The target is a GNAT acetyltransferase domain-containing protein from Sharpea.

Target sequence: MLQSEKVKANQREVIELYHSCFPPEEKFPFDQLMNLSARRDVEFLAYYDHQMFVGFTFSIIGPQSVFVLYFAVNQKLRNKGYGSEILKLLKERYEKAINLNIEALDPSSSNINERLRRYVFYKKNGFMNTHYKLLLAHGEYAILSTPGFDMESYKKTIQILDKQLPEIK

Starting binder: MKKYSRKELRKALKKLAKLVVEEFGDDDGGSSLSDEAIDEAIEKKLDRYSTDDFEALADGETDAIIELIENQ

The two are predicted to dock like this:
Amino acid sequence: MLQSEKVKANQREVIELYHSCFPPEEKFPFDQLMNLSARRDVEFLAYYDHQMFVGFTFSIIGPQSVFVLYFAVNQKLRNKGYGSEILKLLKERYEKAINLNIEALDPSSSNINERLRRYVFYKKNGFMNTHYKLLLAHGEYAILSTPGFDMESYKKTIQILDKQLPEIK
Amino acid sequence: MKKYSRKELRKALKKLAKLVVEEFGDDDGGSSLSDEAIDEAIEKKLDRYSTDDFEALADGETDAIIELIENQ
């Protein structure tokens, strides 16, 4: 049974995982994430199995949907079901469709096997491909969602922080 | 317009099928799908459909494999 807590300022384990999992061009300064997490419509959570840090989520809570901007599992604990447990907790926590972006499946990419594994992981966890794609600064991304996806709801949710997250478009 | 060779598509779809069987076919259900049956299904799919949108093709193939696993 995982427990969640708000991420604290200078929480090293979260900071290290954040920087190890996301390339510099996709990341906001950690202090900006902490500032944003003070908003009622942002939740920045760390997850624990007893005392063991297993991962974190950074989510934007819209009126009709939730967008998970960052989701990472402790690299030493991958393939042990923790990712699926975190997604289950998110689905229980919010009675809204949960949306996220992943790198689009590109059979010519050097990391296609990692993209396929991530895609299958989300399918296993109740996410469906919406068949909408985004061209972002670092490539094409697919939008995945739990049941109840609505593009206008998705847009409204990500726009909540648009002016405060300059790399989101 | 990005197009992929049939060889690239086959390789990616084969990897996808193996991952789906691994993740959804935990017990005996997934082990009953032979590599040859998977390869034949992939070739038939590539014969029938345009390959301009690999994600659509991959999503359809994933759902088809899940259905096969769940019906065993």
């Amino acid at each position: 049974m995982l427990q969640s807590e708000k991420v604290k300022a200078n929480q090293r384990e979260v900071i290290e995982l954040y920087h190890s999992c996301f390339p510099p061009e996709e990341k906001f300064p950690f202090d900006q994430l902490m500032n944003l997490s003070a908003r009622r419509d942002v939740e920045f959570l760390a997850y624990y199995d007893h005392q063991m840090f297993v991962g974190f989520t950074f989510s934007i809570i819209g009126p009709q949907s939730v967008f998970v901007l960052y989701f990472a599992v402790n690299q030493k604990l991958r393939n042990k079901g923790y990712g699926s447990e975190i997604l289950k907790l998110l689905k229980e926590r919010y009675e809204k469709a949960i949306n996220l972006n992943i790198e689009a499946l590109d059979p010519s990419s050097s990391n296609i096997n990692e993209r396929l594994r991530r895609y299958v992981f989300y399918k296993k966890n109740g996410f469906m491909n919406t068949h909408y794609k985004l061209l972002l600064a670092h490539g094409e991304y697919a939008i995945l969602s739990t049941p109840g996806f609505d593009m206008e709801s998705y847009k409204k949710t990500i726009q909540i922080l648009d002016k405060q997250l300059p790399e989101i478009k | 317009m990005k197009k992929y060779s049939r060889k690239e598509l086959r390789k990616a779809l084969k990897k996808l099928a193996k991952l789906v069987v691994e993740e959804f076919g935990d017990d005996d259900g997934g082990s009953s799908l032979s590599d040859e049956a998977i390869d034949e299904a992939i070739e038939k799919k590539l014969d029938r459909y345009s390959t301009d949108d690999f994600e659509a093709l991959a999503d359809g193939e994933t759902d088809a494999i899940i259905e096969l696993i769940e019906n065993q």

All structures and outcomes here are computed predictions, with no experimental measurements behind them.

Problem: What do L9M and L19K, both in the binder's first helix, do to the starting design?

Solution: The mutant is predicted to be neutral, so the start remains the running best. Leu19 rests against the target's Leu116, Arg117 and Val120 (all residues numbered above 100 are the target's). Lysine keeps only Arg117, while a new hydrogen bond from Lys15 to Asn113 may compensate. Position 9 grazes Pro107 either way.

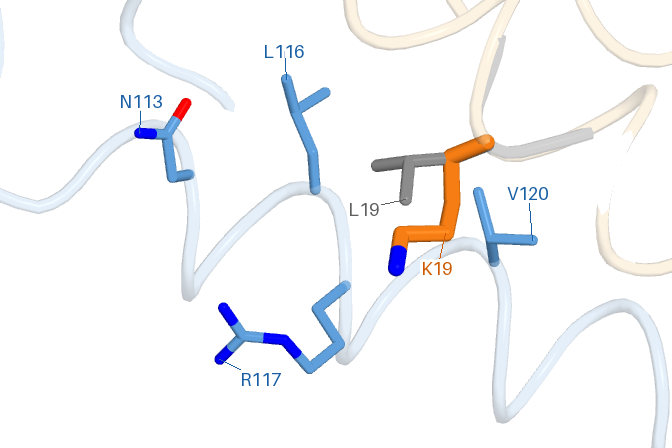
L19K, old side chain gray and new orange, with target residues Leu116, Arg117 and Val120 in blue. Here and below, any dashes link polar atoms that lie close in one sampled model; a bond that most other predictions lack is treated as absent in the text.

Problem: How do A58V and T62G fare in the third helix?

Solution: They bring a large predicted loss. Val58 meets Leu105 and Tyr119, but Gly62 gives up threonine's contact with Tyr119. Glycine's flexibility may also destabilize the helix.

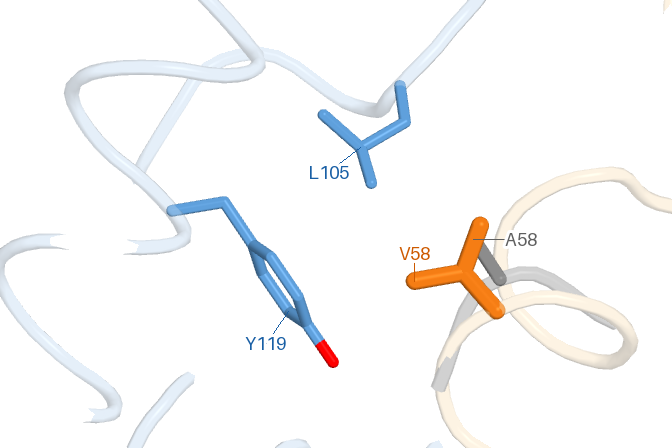
A58V beside target residues Leu105 and Tyr119.

Problem: What about a tyrosine in each of these helices, E8Y and D59Y?

Solution: The pair is predicted to be strongly deleterious. Asp59 hydrogen-bonds to Tyr119 and His131 and forms a salt bridge with Lys123. Tyr59 trades those links for packing and a backbone hydrogen bond at Leu105, while still touching Tyr119, possibly a poor exchange. Tyr8 finds no lasting partner.

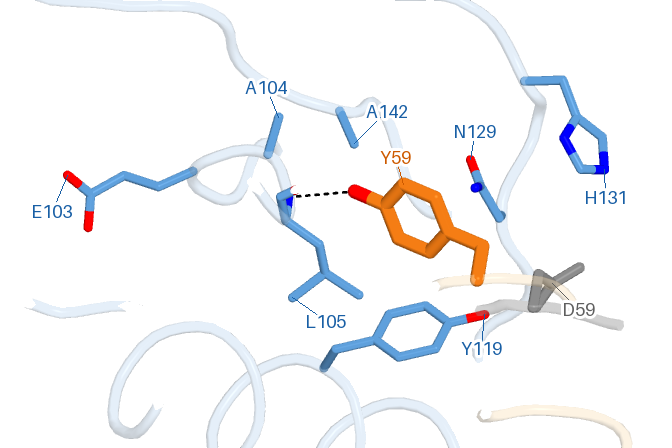
D59Y near target residues Leu105, Tyr119 and His131.

Problem: How does the first helix take K15R, V20F and E22D?

Solution: The predicted loss is large. The mutant cannot be placed reliably, so its contacts are unknown. Val20 only brushes Val120 beforehand, and a bulky ring might not fit there.

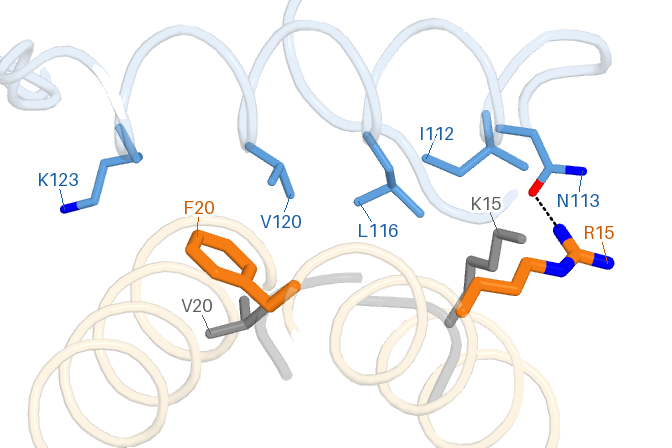
K15R and V20F with target residues Asn113, Leu116 and Val120.

Problem: What follows from T62A and N71A in the third helix?

Solution: This is a predicted gain, and both substitutions enter the running best. Position 62 shifts from Tyr119 to Lys123, which Ile66 now touches too, although Asp59 loses His131. Position 71 makes no regular target contact in either form. Alanine's preference for helices may contribute at either site.

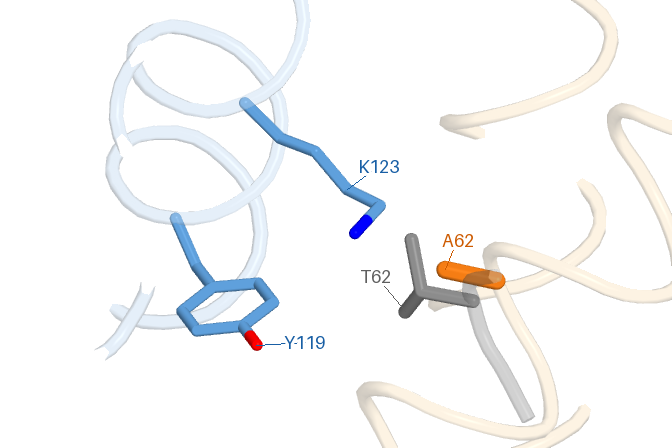
T62A with target residues Tyr119 and Lys123.

Problem: What happens with T51K in a loop and E55F in the third helix?

Solution: The predicted effect is neutral, and neither is kept. Phe55 cannot make glutamate's hydrogen bonds, but lies against Ile102, Leu105, Tyr119, Asn129 and Ala142, plausibly an even trade. Position 51 stays off the interface.

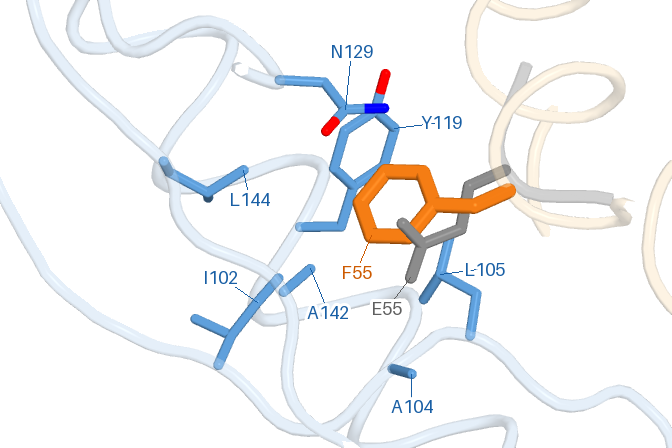
E55F among target residues Ile102, Leu105, Tyr119 and Ala142.

Problem: How do K15A in the first helix and G60A in the third compare with the running best?

Solution: They are predicted to be neutral and are set aside. Ala15 sheds most of lysine's contact with Asn113 and Leu116, but also removes a positive charge near Arg117, so the effects may cancel. Neither residue at 60 engages the target.

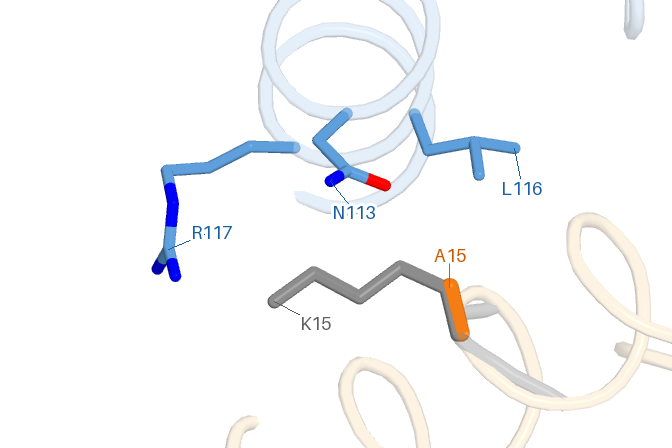
K15A near target residues Asn113, Leu116 and Arg117.

Problem: What do two acidic substitutions do, F24E in the first helix and A62D in the third?

Solution: They cause a large predicted loss. Phe24 lies against Lys123 and Lys124, whose long hydrocarbon stems can support a ring. Glu24 holds neither, and a new salt bridge from Asp62 to Lys123 does not rescue the mutant.

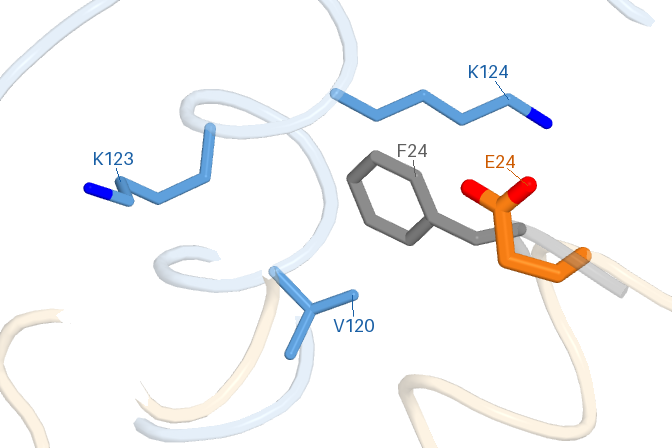
F24E with target residues Val120, Lys123 and Lys124.

Problem: What about L16D and F24K in the first helix, with F54V in the third?

Solution: This mutant is predicted to be strongly deleterious. No trustworthy bound arrangement emerges. The original side chains cover Leu116 (Leu16), Lys123 and Lys124 (Phe24), and Leu105 and Pro107 (Phe54), so lost hydrophobic packing is a likely cause.

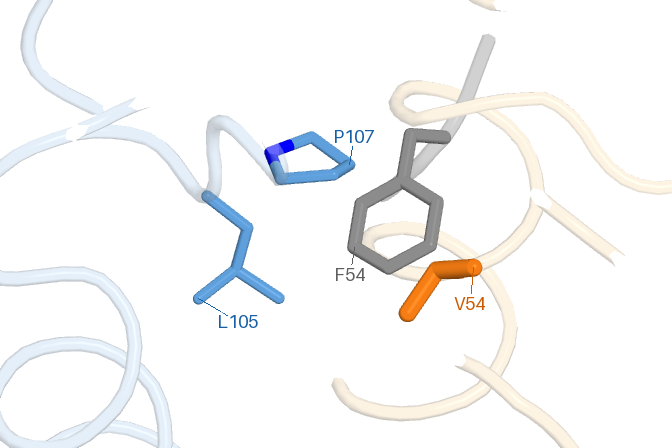
F54V laid onto the earlier design's pose, beside target residues Leu105 and Pro107.

Problem: How do E8L and K15A in the first helix combine with D59E in the third?

Solution: Together they are predicted to be beneficial, and all join the running best. Glu8 touches Ser108, whereas Leu8 also covers the nonpolar ring of Pro107. Ala15 again removes the charge near Arg117. Glu59, however, loses aspartate's links to Tyr119 and Lys123, and Tyr4 releases Asp106 and Ser108, so the contacts explain the gain only partly.

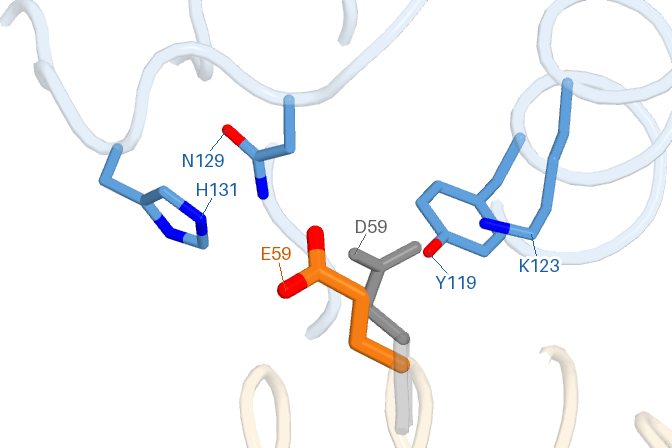
D59E with target residues Tyr119, Lys123, Asn129 and His131.

Problem: What comes of A12L and L16R, a turn apart in the first helix?

Solution: A large predicted loss follows, with no dependable model of the complex. Leucine may crowd Pro107, where Ala12 sits, and arginine would bring charge to the hydrophobic contact between Leu16 and Leu116.

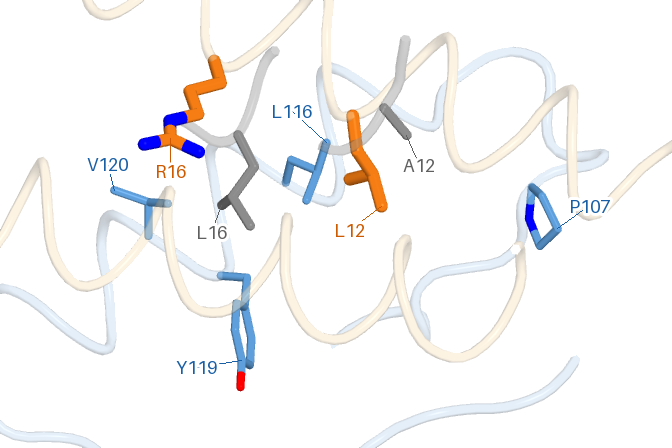
A12L and L16R near target residues Pro107 and Leu116.

Problem: What if E59D restores the third helix's aspartate, alongside I66R?

Solution: The combination is predicted to be strongly deleterious. Asp59 regains its bonds to Tyr119 and Lys123, but Arg66 loses isoleucine's contact with Lys123, and Phe24 slips off that lysine too. Replacing a nonpolar neighbor of lysine with a positive charge may be responsible.

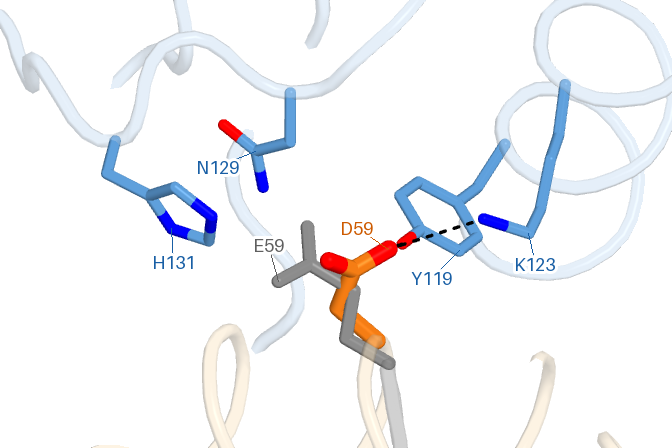
E59D beside target residues Tyr119 and Lys123.

Problem: How does the first helix respond to A12I and L19N?

Solution: The result is a predicted loss. Ile12 reaches beyond Pro107 to Ile112 and Leu116, but Leu8 loses Pro107 and Ser108, and Asn19 retains only Val120. A larger residue at 12 may displace Leu8, though the two substitutions' effects cannot be separated.

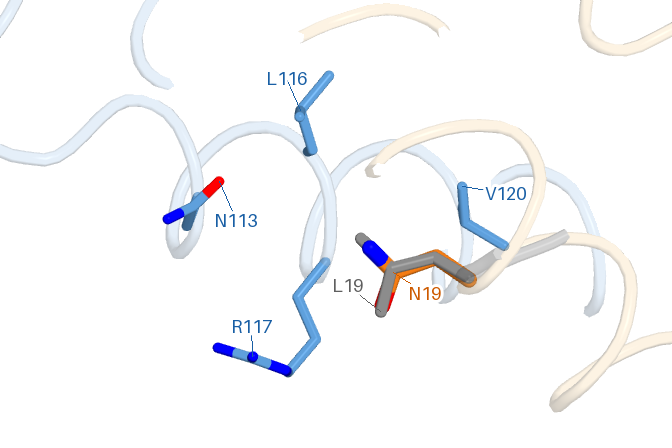
L19N with target residues Leu116, Arg117 and Val120.

Problem: What does the loop substitution D28G do together with E55F and A58V in the third helix?

Solution: The prediction is neutral, leaving the running best unchanged. Phe55 and Val58 both settle against Leu105 and Tyr119, and Val58 also reaches Leu116. This packing may just offset the loss of Glu55's hydrogen bond to Asn129 and salt bridge with Lys133. Position 28 stays unengaged.

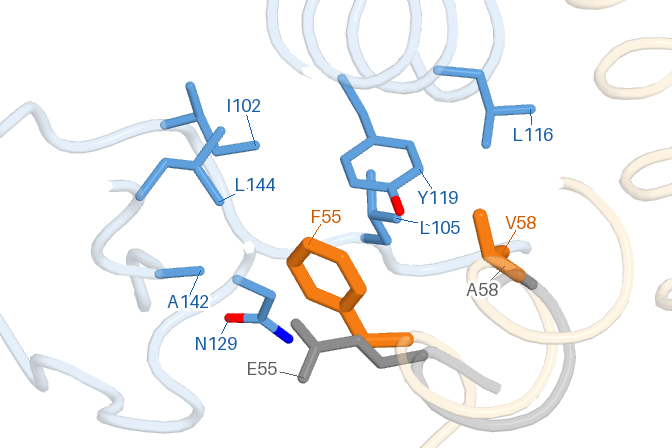
E55F and A58V among target residues Leu105, Leu116 and Tyr119.

Problem: What about E23L in the first helix and E55R in the third?

Solution: They give a large predicted loss. Leu23 preserves the contact with Val120 and the backbone hydrogen bond to Lys124. Arg55 pairs with Glu140 but puts a positive charge beside Lys133, glutamate's former partner, making the charge reversal the likelier cause.

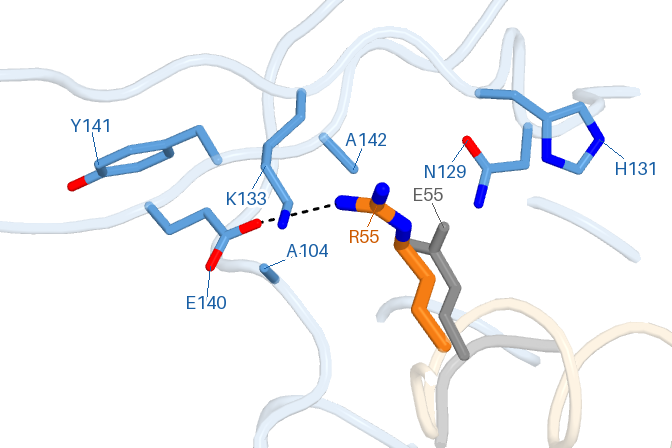
E55R near target residues Asn129, Lys133 and Glu140.

Problem: How do E55F and A58V fare when joined by L19A in the first helix?

Solution: This mutant is predicted to be neutral and is not carried forward. Phe55 and Val58 again cover Leu105 and Tyr119 in place of Glu55's polar bonds. Ala19 loses Leu116 but keeps Arg117 and Val120, suggesting some latitude at this position.

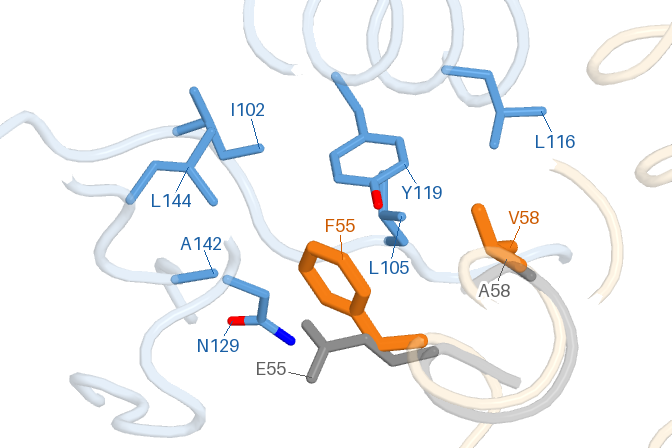
E55F and A58V with target residues Leu105, Tyr119 and Ala142.

Problem: What is the effect of L8R and F24E, far apart along the first helix?

Solution: They are predicted to be deleterious. Arg8 maintains leucine's contacts with Pro107 and Ser108, while Glu24 again abandons Lys123 and Lys124. That points toward the missing ring.

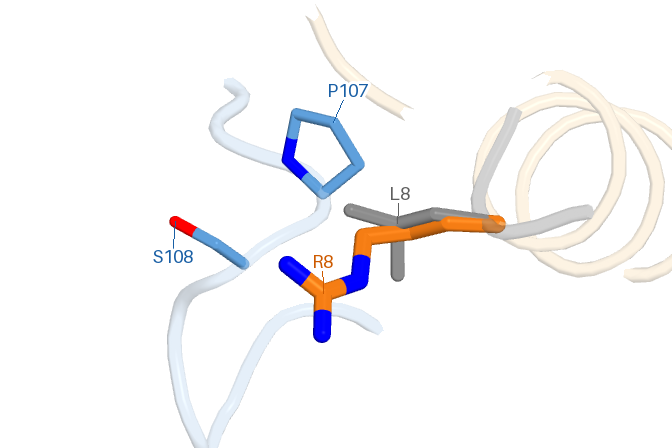
L8R beside target residues Pro107 and Ser108.

Problem: What happens with Y4W in the opening loop, plus E55Y and E59H in the third helix?

Solution: There is a large predicted loss. Trp4 adds Ser108 to its Pro107 contact, and His59, like glutamate, only skims the target. Tyr55 exchanges its polar bonds for packing against Ala104, Leu105 and Lys133. Since neutral Phe55 mutants also lack those bonds, the contacts leave the size of the loss unexplained.

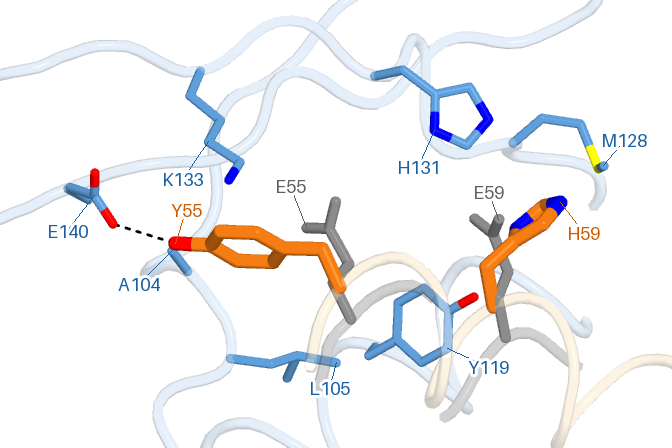
E55Y and E59H near target residues Leu105, Tyr119 and Lys133.

The best design overall, a predicted gain over the start, carries E8L, K15A, D59E, T62A and N71A: MKKYSRKLLRKALKALAKLVVEEFGDDDGGSSLSDEAIDEAIEKKLDRYSTDDFEALAEGEADAIIELIEAQ

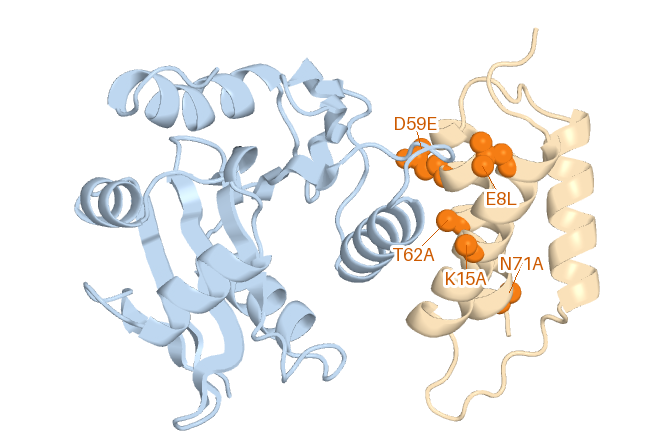
The final complex, target pale blue and binder pale orange, with side chains that differ from the start as orange spheres.

The predictions favor a largely nonpolar binder face with a few matched charges. Tyr4, Leu8, a small Ala12 and Phe54 gather around the target's Pro107, while Leu16, Leu19, Val20 and Glu23 cover the stretch from Leu116 to Val120. The target's Lys123 takes packing from Phe24, Ala62 and Ile66, plus a salt bridge from Asp63. Position 55 suits either glutamate, bonding to Asn129 and Lys133, or phenylalanine, lying against Leu105 and Tyr119.

The predictions disfavor mutants with charge at 16, 24 or 66, arginine or tyrosine at 55, extra bulk at 12 or 20, a ring at 59, or glycine or aspartate at 62. Each of these appears alongside other substitutions, so the blame on any one remains an inference.